Engineer: The target is a TraR/DksA family transcriptional regulator from Shewanella.

Target sequence: MSTTHIRHELSELEANLRKEIGALPPFLEAIGEHYASLSLAELIDKLAQTPLADHPLFCQLNKLDAAFCQLDLGLYGLCSDCEAEIETERLSQDPTEQRCASCAEHYQHEHRHELRLTH

Starting minibinder: NKEIYRQLRVEVRQFEYNQIRPKWEDFVVKFKAAEGGEQKKAWKEFRKAVKEIWRIKDPFFDAIDKLEAAQ

Co-folded model of the target and the binder:
């Protein structure tokens, strides 16, 4: 997948995530109405200071920011845990994926994966 | 009292973020200043630091989950 295609997918995801988090009543109370002008990093920093730091969308925003940075650094698609290449299918399902299938399974077995964000 | 467990989780997430963010910023500076193998070394050192932070924070989530389930 080309860098341009990957960057396009990440930008579409950013727009969707901003729309989703902007619809949360606690978000409006914490950030106010003029959040659209914030950079992704600024938005994440502000959310980190609020109770939304445990919200699943906050985790997704952090993964998105990491993916943008990894793309810029030439590290996109490497597993965080074992440094192997993340499977193409996993990245097509989630362009911000941080773990290969083996490491994702291990983390889920340990009960310390992002899927527990509903707690 | 479910609200107390939610608040504890928020605090653990805030701790995690506040520990990782400076490590990331330090990594980016080192990575941009380095070439070739030194870049890969900087990346590996960053991931090792993040894994250590996860090792510290994960038991807190486990403890909170167990306490909430015991209610």
């Amino acid at each position: 997948m080309s860098t341009t295609h990957i960057r396009h997918e990440l930008s579409e995801l950013e727009a969707n995530l901003r729309k989703e988090i902007g619809a949360l009543p606690p978000f409006l109370e914490a950030i106010g109405e003029h959040y659209a002008s914030l950079s992704l990093a600024e938005l994440i920093d502000k959310l980190a200071q609020t109770p939304l730091a445990d919200h699943p969308l906050f985790c997704q925003l952090n993964k998105l920011d990491a993916a943008f940075c990894q793309l810029d650094l030439g590290l996109y698609g490497l597993c965080s845990d074992c440094e192997a290449e993340i499977e193409t299918e996993r990245l097509s399902q989630d362009p911000t994926e941080q773990r290969c299938a083996s490491c994702a399974e291990h983390y889920q077995h340990e009960h310390r994966h992002e899927l527990r964000l509903t707690h | 009292n479910k609200e107390i467990y939610r608040q504890l989780r928020v605090e653990v997430r805030q701790f995690e973020y506040n520990q990782i963010r400076p490590k990331w910023e330090d990594f980016v500076v080192k990575f941009k200043a380095a070439e070739g193998g030194e870049q890969k070394k900087a990346w590996k050192e960053f991931r090792k630091a993040v894994k250590e932070i996860w090792r510290i924070k994960d038991p807190f989530f486990d403890a909170i989950d167990k306490l909430e389930a015991a209610q």

Every structure and binding outcome here is computed, not measured.

If the W43Y variant were made, would it lose grip on the target?

Analyst: Yes, its grip is predicted to loosen. Trp43, in the binder's second helix, rests against the target's Leu75, Ser80 and Glu83. With tyrosine there, no reliable binding arrangement emerges. The smaller ring may cover that patch less well.

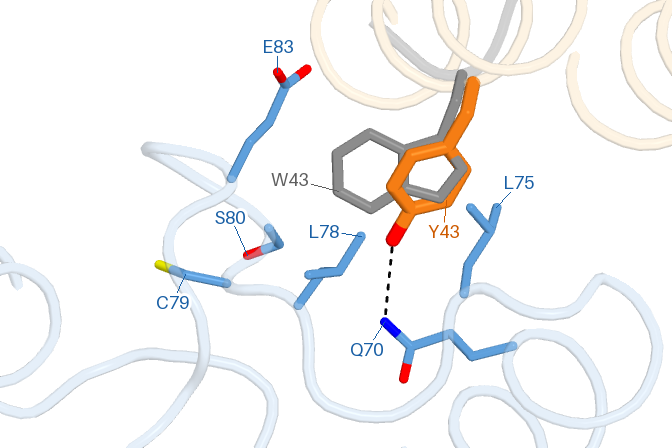
W43Y beside target Leu75, Ser80 and Glu83, with the old side chain gray, the new one orange and target residues blue. Here and below, any dashes link polar atoms that lie close in one sampled model; only those that persist from model to model count as bonds in the text.

Engineer: Give me a call on R47N: keep, cut, or indifferent?

Analyst: Keep; predicted binding improves greatly, making this the incumbent. Like the arginine, Asn47 in the second helix touches target Ser80 and hydrogen-bonds to its backbone. It adds a hydrogen bond to target Arg116. A neutral amide plausibly suits that positive neighbor better, though the binder also shifts, so the gain may not be purely local.

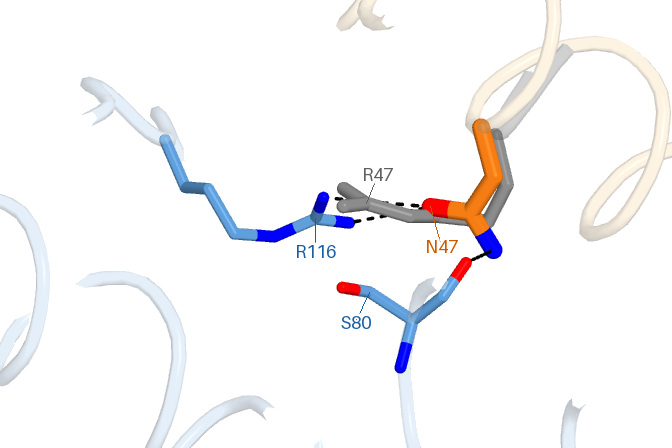
R47N with target Ser80 and Arg116.

Engineer: Does the binder bind better with R21D, F27P and D58A together?

Analyst: No, it is predicted to be far worse, with no dependable placement. In the incumbent's first helix, Arg21 touches target Leu117 and Phe27 lies against Leu73 and Leu75. Asp58, in the second, grazes target Tyr107 and Arg112. Proline removes a hydrophobic ring and tends to break helices, so it is a suspect, but the edits can't be separated.

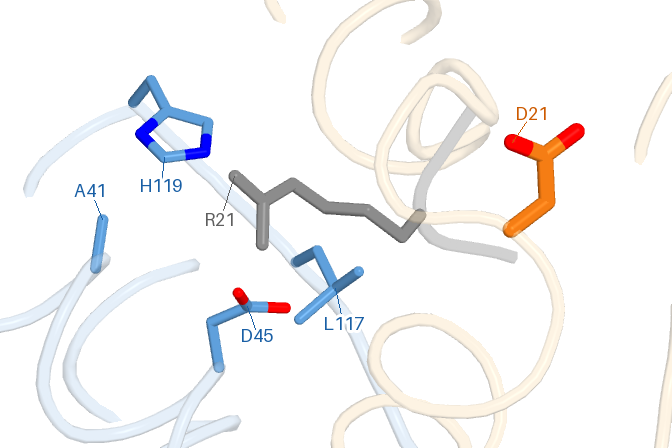
R21D near target Asp45 and Leu117, with the variant overlaid on the incumbent's pose.

Engineer: Sort W24S with W43D and K57E into a bin: stronger binder, weaker binder, or no change.

Analyst: Much weaker, by prediction. Binder Trp24 meets target Cys69, Leu117 and Thr118, Trp43 meets Gln70, Leu75 and Glu83, and Lys57 brushes Tyr107 and Arg112. The variant sits differently: Ser24 and Glu57 find no lasting partner, while Asp43 forms a salt bridge with target Lys19. That ion pair probably can't replace the lost aromatic surface.

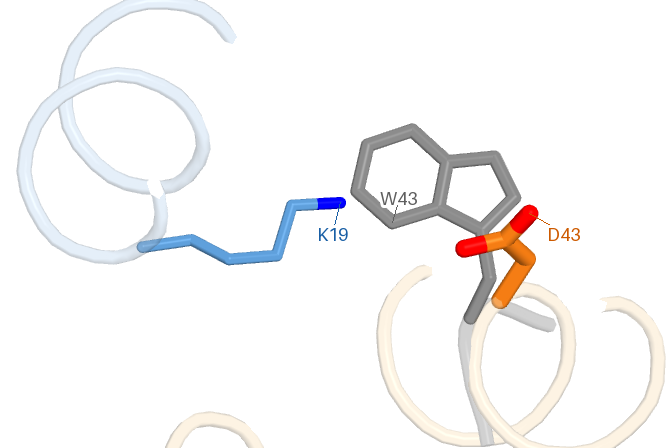
W43D and target Lys19, with the old binder overlaid on the new pose.

Engineer: Relative to the incumbent, is Q14V a tighter or a looser binder?

Analyst: Looser, in the model. Gln14, in the binder's first helix, hydrogen-bonds to the backbone of target Ala48 and Thr50. Valine only skims Ala48 and Ala53, and the binder shifts. This spot seems to need a polar side chain long enough to reach the backbone.

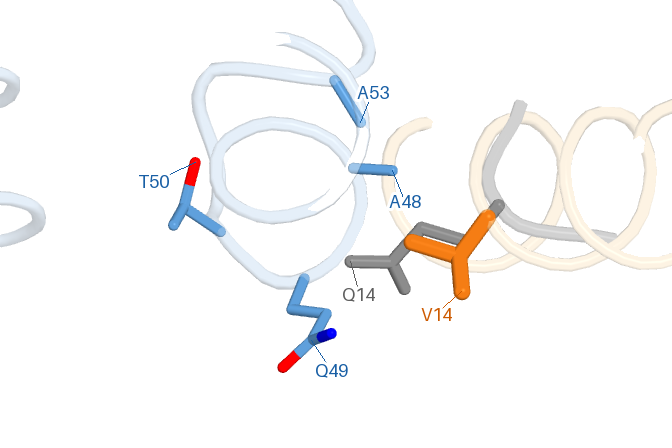
Q14V among target Ala48, Thr50 and Ala53.

Engineer: Would F61D cost the binder its grip?

Analyst: No, the predicted grip stays about the same, so the incumbent stands. Neither phenylalanine nor aspartate at this second-helix position keeps in contact with the target, which may be why such a drastic change matters so little.

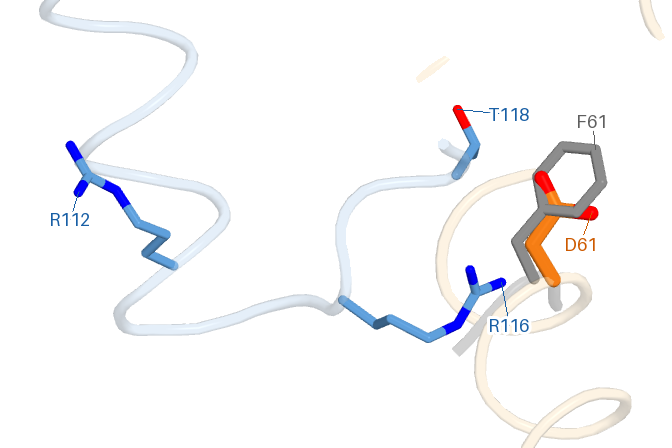
F61D with target Arg112, Arg116 and Thr118.

Engineer: What's your call on E16F?

Analyst: Cut; computed binding worsens sharply. Glu16, in the binder's first helix, leans on target Leu115, and the phenylalanine variant has no trustworthy docking position. A ring beside leucine sounds reasonable, and the contacts don't explain the loss.

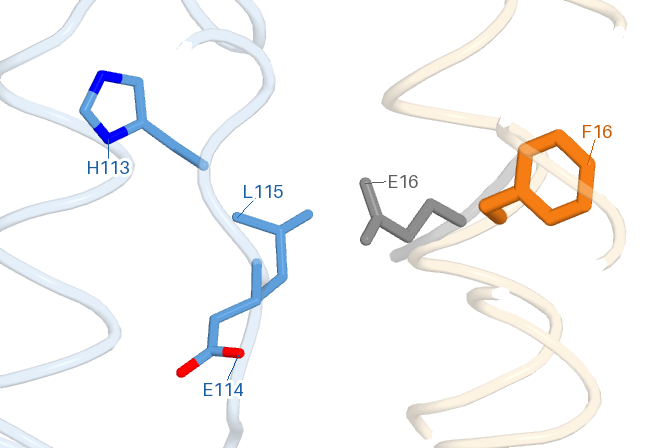
E16F near target His113, Glu114 and Leu115, with the variant overlaid on the incumbent's pose.

Engineer: Does W54Y make it bind the target better?

Analyst: Yes, better in the prediction, and it becomes the incumbent. Trp54, in the second helix, lies against target Arg99. Tyr54 makes only light contact with Arg99, Tyr107 and Glu114, and the binder moves. The smaller ring may let the rest settle more favorably, since its own contacts hardly account for the gain.

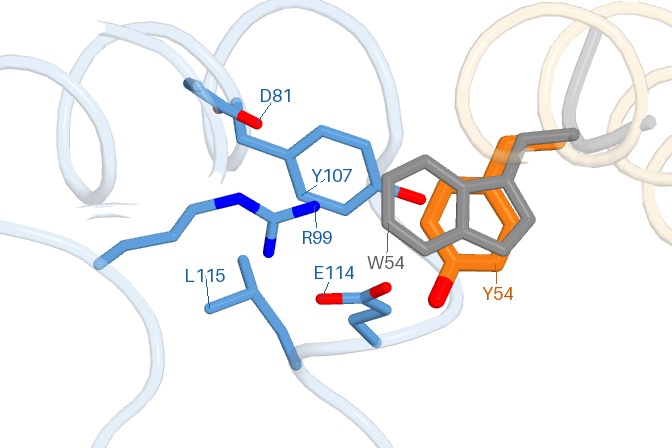
W54Y with target Arg99, Tyr107 and Glu114.

Engineer: Which bin for N18F, R21I and K44S: stronger, weaker, or unchanged?

Analyst: Predicted much weaker, without a convincing complex. In this incumbent, Asn18 has no stable partner, Arg21 forms a salt bridge with target Asp65, and Lys44 touches target Glu83. Removing positive charges that face acidic residues could hurt, though no edit is tested alone.

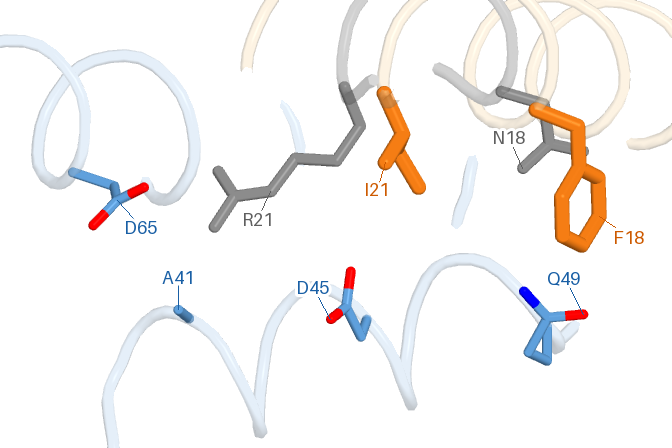
R21I and N18F near target Asp45, Gln49 and Asp65, with the variant overlaid on the incumbent's pose.

Engineer: Is the variant with W43V, K51N and Y54W tighter or looser than the incumbent?

Analyst: It is modelled as looser. Val43 keeps target Glu83 but loses Leu75. Asn51 barely reaches target Asp81, whose backbone the lysine hydrogen-bonds to. Trp54 sits more firmly on Arg99 and Tyr107. Elsewhere, binder Tyr17 gains target Asn62, and Val28 takes over from Phe27 on Leu73. The shortened side chains may contribute, but so may undoing W54Y.

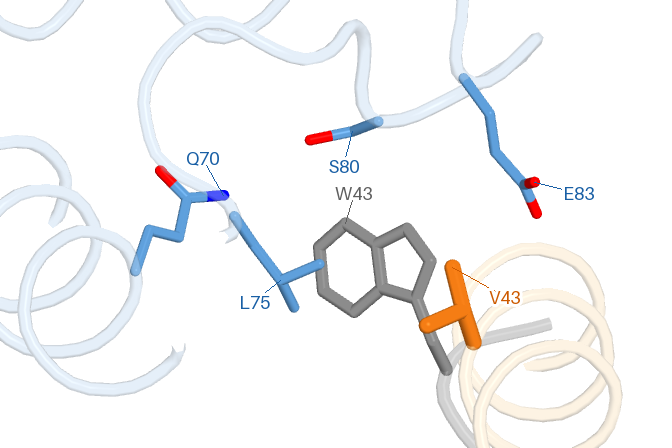
W43V beside target Leu75 and Glu83.

Engineer: Would combining Y17W, K44R and N47R loosen the grip?

Analyst: Yes, severely, by prediction. Binder Tyr17 nestles among target Ile44, Ala48 and Phe58 while hydrogen-bonding to Asp45. Lys44 touches Glu83, and Asn47 bonds to the Ser80 backbone. The variant finds no credible fit. Tryptophan is bulkier and lacks tyrosine's hydroxyl, but either arginine could also be responsible.

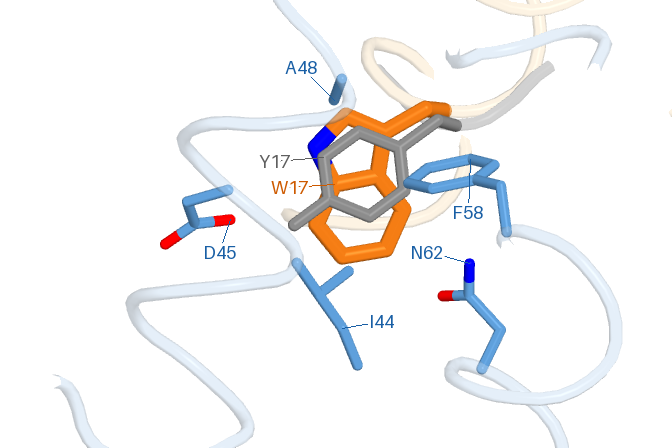
Y17W among target Ile44, Asp45, Ala48 and Phe58, with the variant overlaid on the incumbent's pose.

Engineer: Keep, cut, or indifferent on V10A, F27L and K51H together?

Analyst: Cut; expected binding falls steeply, and the binder's position becomes uncertain. Its Val10 rests on target Pro51, Phe27 on Leu73 and Leu75, and Lys51 on Asp81. Each replacement has less bulk or reach, so small losses may add up across both helices.

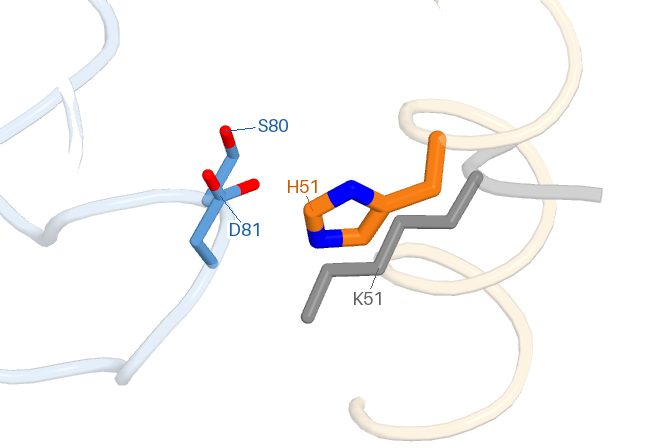
K51H by target Ser80 and Asp81, with the variant overlaid on the incumbent's pose.

Engineer: Is binding better with R13W, Y17K and F27Y?

Analyst: No, far worse in the model, with no well-defined complex. Binder Arg13 touches target Ala53 and forms a salt bridge with Asp54, which tryptophan cannot do. Lys17 puts a charge where a ring meets Ile44 and Phe58, and Tyr27 brings a hydroxyl to the target's leucines. Any of these could be costly.

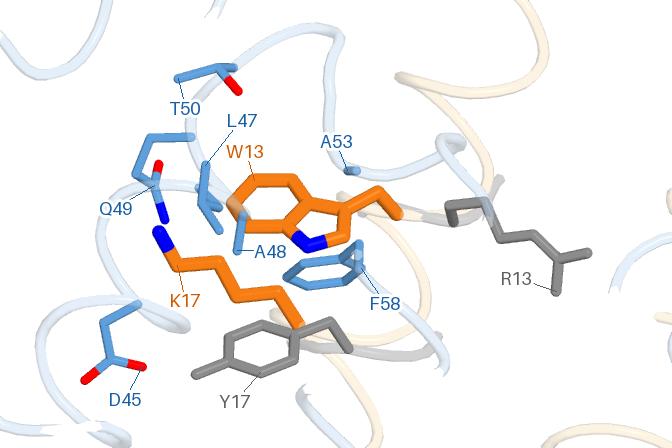
R13W and Y17K near target Asp45, Ala53 and Phe58, with the variant overlaid on the incumbent's pose.

Engineer: Sort W43L, D58Y and D62R: stronger, weaker, or no change?

Analyst: Much weaker, as computed, and the variant can't be placed reliably. In the incumbent's second helix, Trp43 covers target Leu75 and Glu83, Asp58 hydrogen-bonds to Tyr107, and Asp62 to His113. The edits shrink the first and remove the carboxylates of the others, so the cost may be shared.

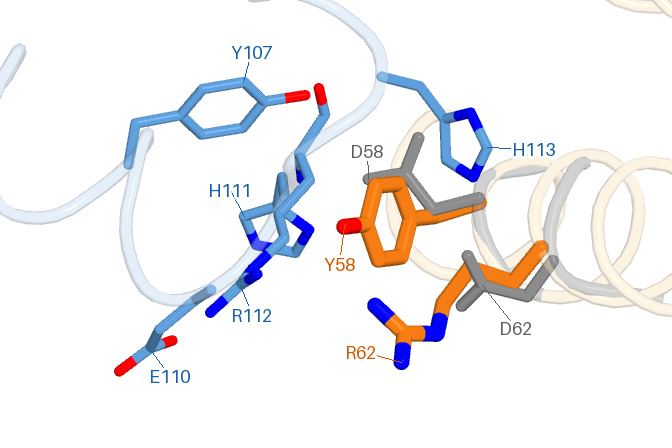
D58Y and D62R near target Tyr107, His111 and His113, with the variant overlaid on the incumbent's pose.

Engineer: Against the incumbent, is R21K tighter or looser?

Analyst: Neither; predicted affinity is about level, and Arg21 stays. The arginine forms a salt bridge with target Asp65, whereas lysine pairs with Asp45. With an acid on either side, positive charge seems to matter more than which residue supplies it.

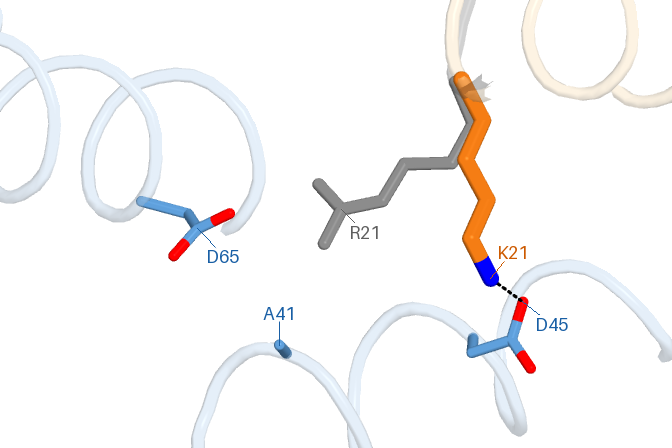
R21K with target Asp45 and Asp65.

Engineer: Would N47R on its own lose grip?

Analyst: Yes, the predicted grip loosens greatly. Arg47 keeps the asparagine's contact and backbone hydrogen bond with target Ser80, and binder Asp62 even gains a salt bridge with target Arg112. The result agrees with R47N, but these contacts don't explain it.

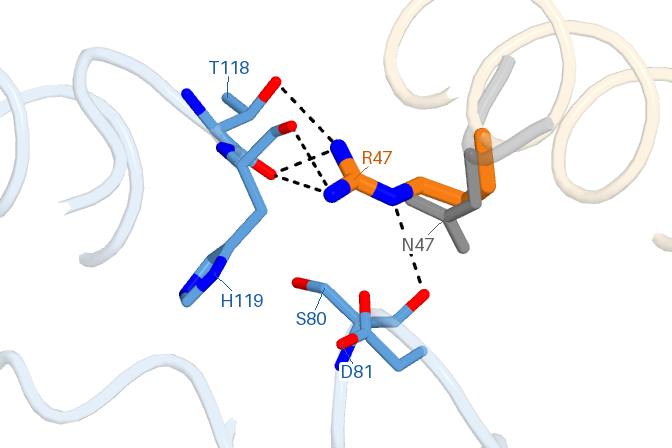
N47R near target Ser80 and Asp81.

Engineer: Give me a call on N18Y, W24R and N47R together.

Analyst: Keep; predicted binding improves, and this becomes the incumbent. In the first helix, Tyr18 lies against target Ala48, where asparagine had no steady partner. Arg24 trades tryptophan's contact with Cys69 for a salt bridge with Asp65. Arg47 now hydrogen-bonds to the backbone of both Ser80 and Asp81 and forms a salt bridge with Glu83. Binder Trp43 gains target Leu78, while Phe27 loses Leu75 and Lys44 loses Glu83.

Since N47R alone is harmful in the predictions, the first-helix edits apparently either outweigh it or seat the binder so that arginine becomes useful. Neither can be credited individually.

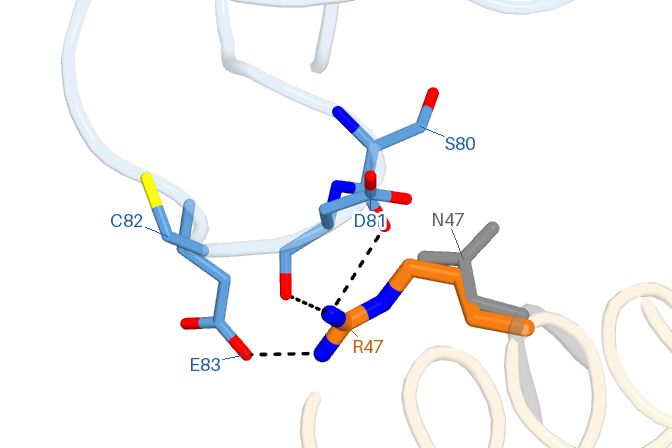
N47R with target Ser80, Asp81 and Glu83.

Engineer: Which design comes out best overall?

Analyst: That last variant, predicted to bind far better than the start, with a confidently modelled interface. It carries N18Y, W24R and W54Y, and position 47 is arginine again.

Final sequence: NKEIYRQLRVEVRQFEYYQIRPKREDFVVKFKAAEGGEQKKAWKEFRKAVKEIYRIKDPFFDAIDKLEAAQ

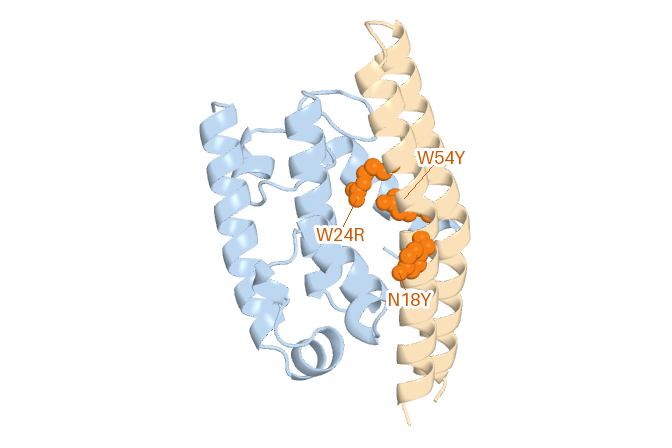
The final complex, with the target pale blue, the binder pale orange and side chains that differ from the start as orange spheres.

Engineer: So what does this target want from a binder?

Analyst: The predictions favor hydrophobic contacts flanked by positive charges. On the binder's first helix, Val10 meets target Pro51, Tyr17 fits among Ile44, Ala48 and Phe58, and Tyr18 covers Ala48. Phe27, Val28 and Phe31 gather around target Leu73. Binder Arg13, Arg21 and Arg24 pair with target Asp54, Asp45 and Asp65, and Gln14 reaches the Ala48 backbone. Much of this rests on contacts and grouped edits, but single edits support glutamine at 14 and show that lysine can serve at 21.

On the second helix, they favor tryptophan at 43 against target Leu75, Leu78 and Glu83, lysine at 51 by Asp81, and aspartate at 58 bonding to Tyr107 and His111. Tyrosine beats tryptophan at 54 despite making little contact. Position 47 needs a hydrogen-bond donor for the Ser80 backbone: asparagine is preferred in the earlier designs, while arginine features in an improvement only alongside Tyr18 and Arg24.

The predictions argue against shrinking Trp43, putting valine at 14 or phenylalanine at 16, and removing several established contacts at once.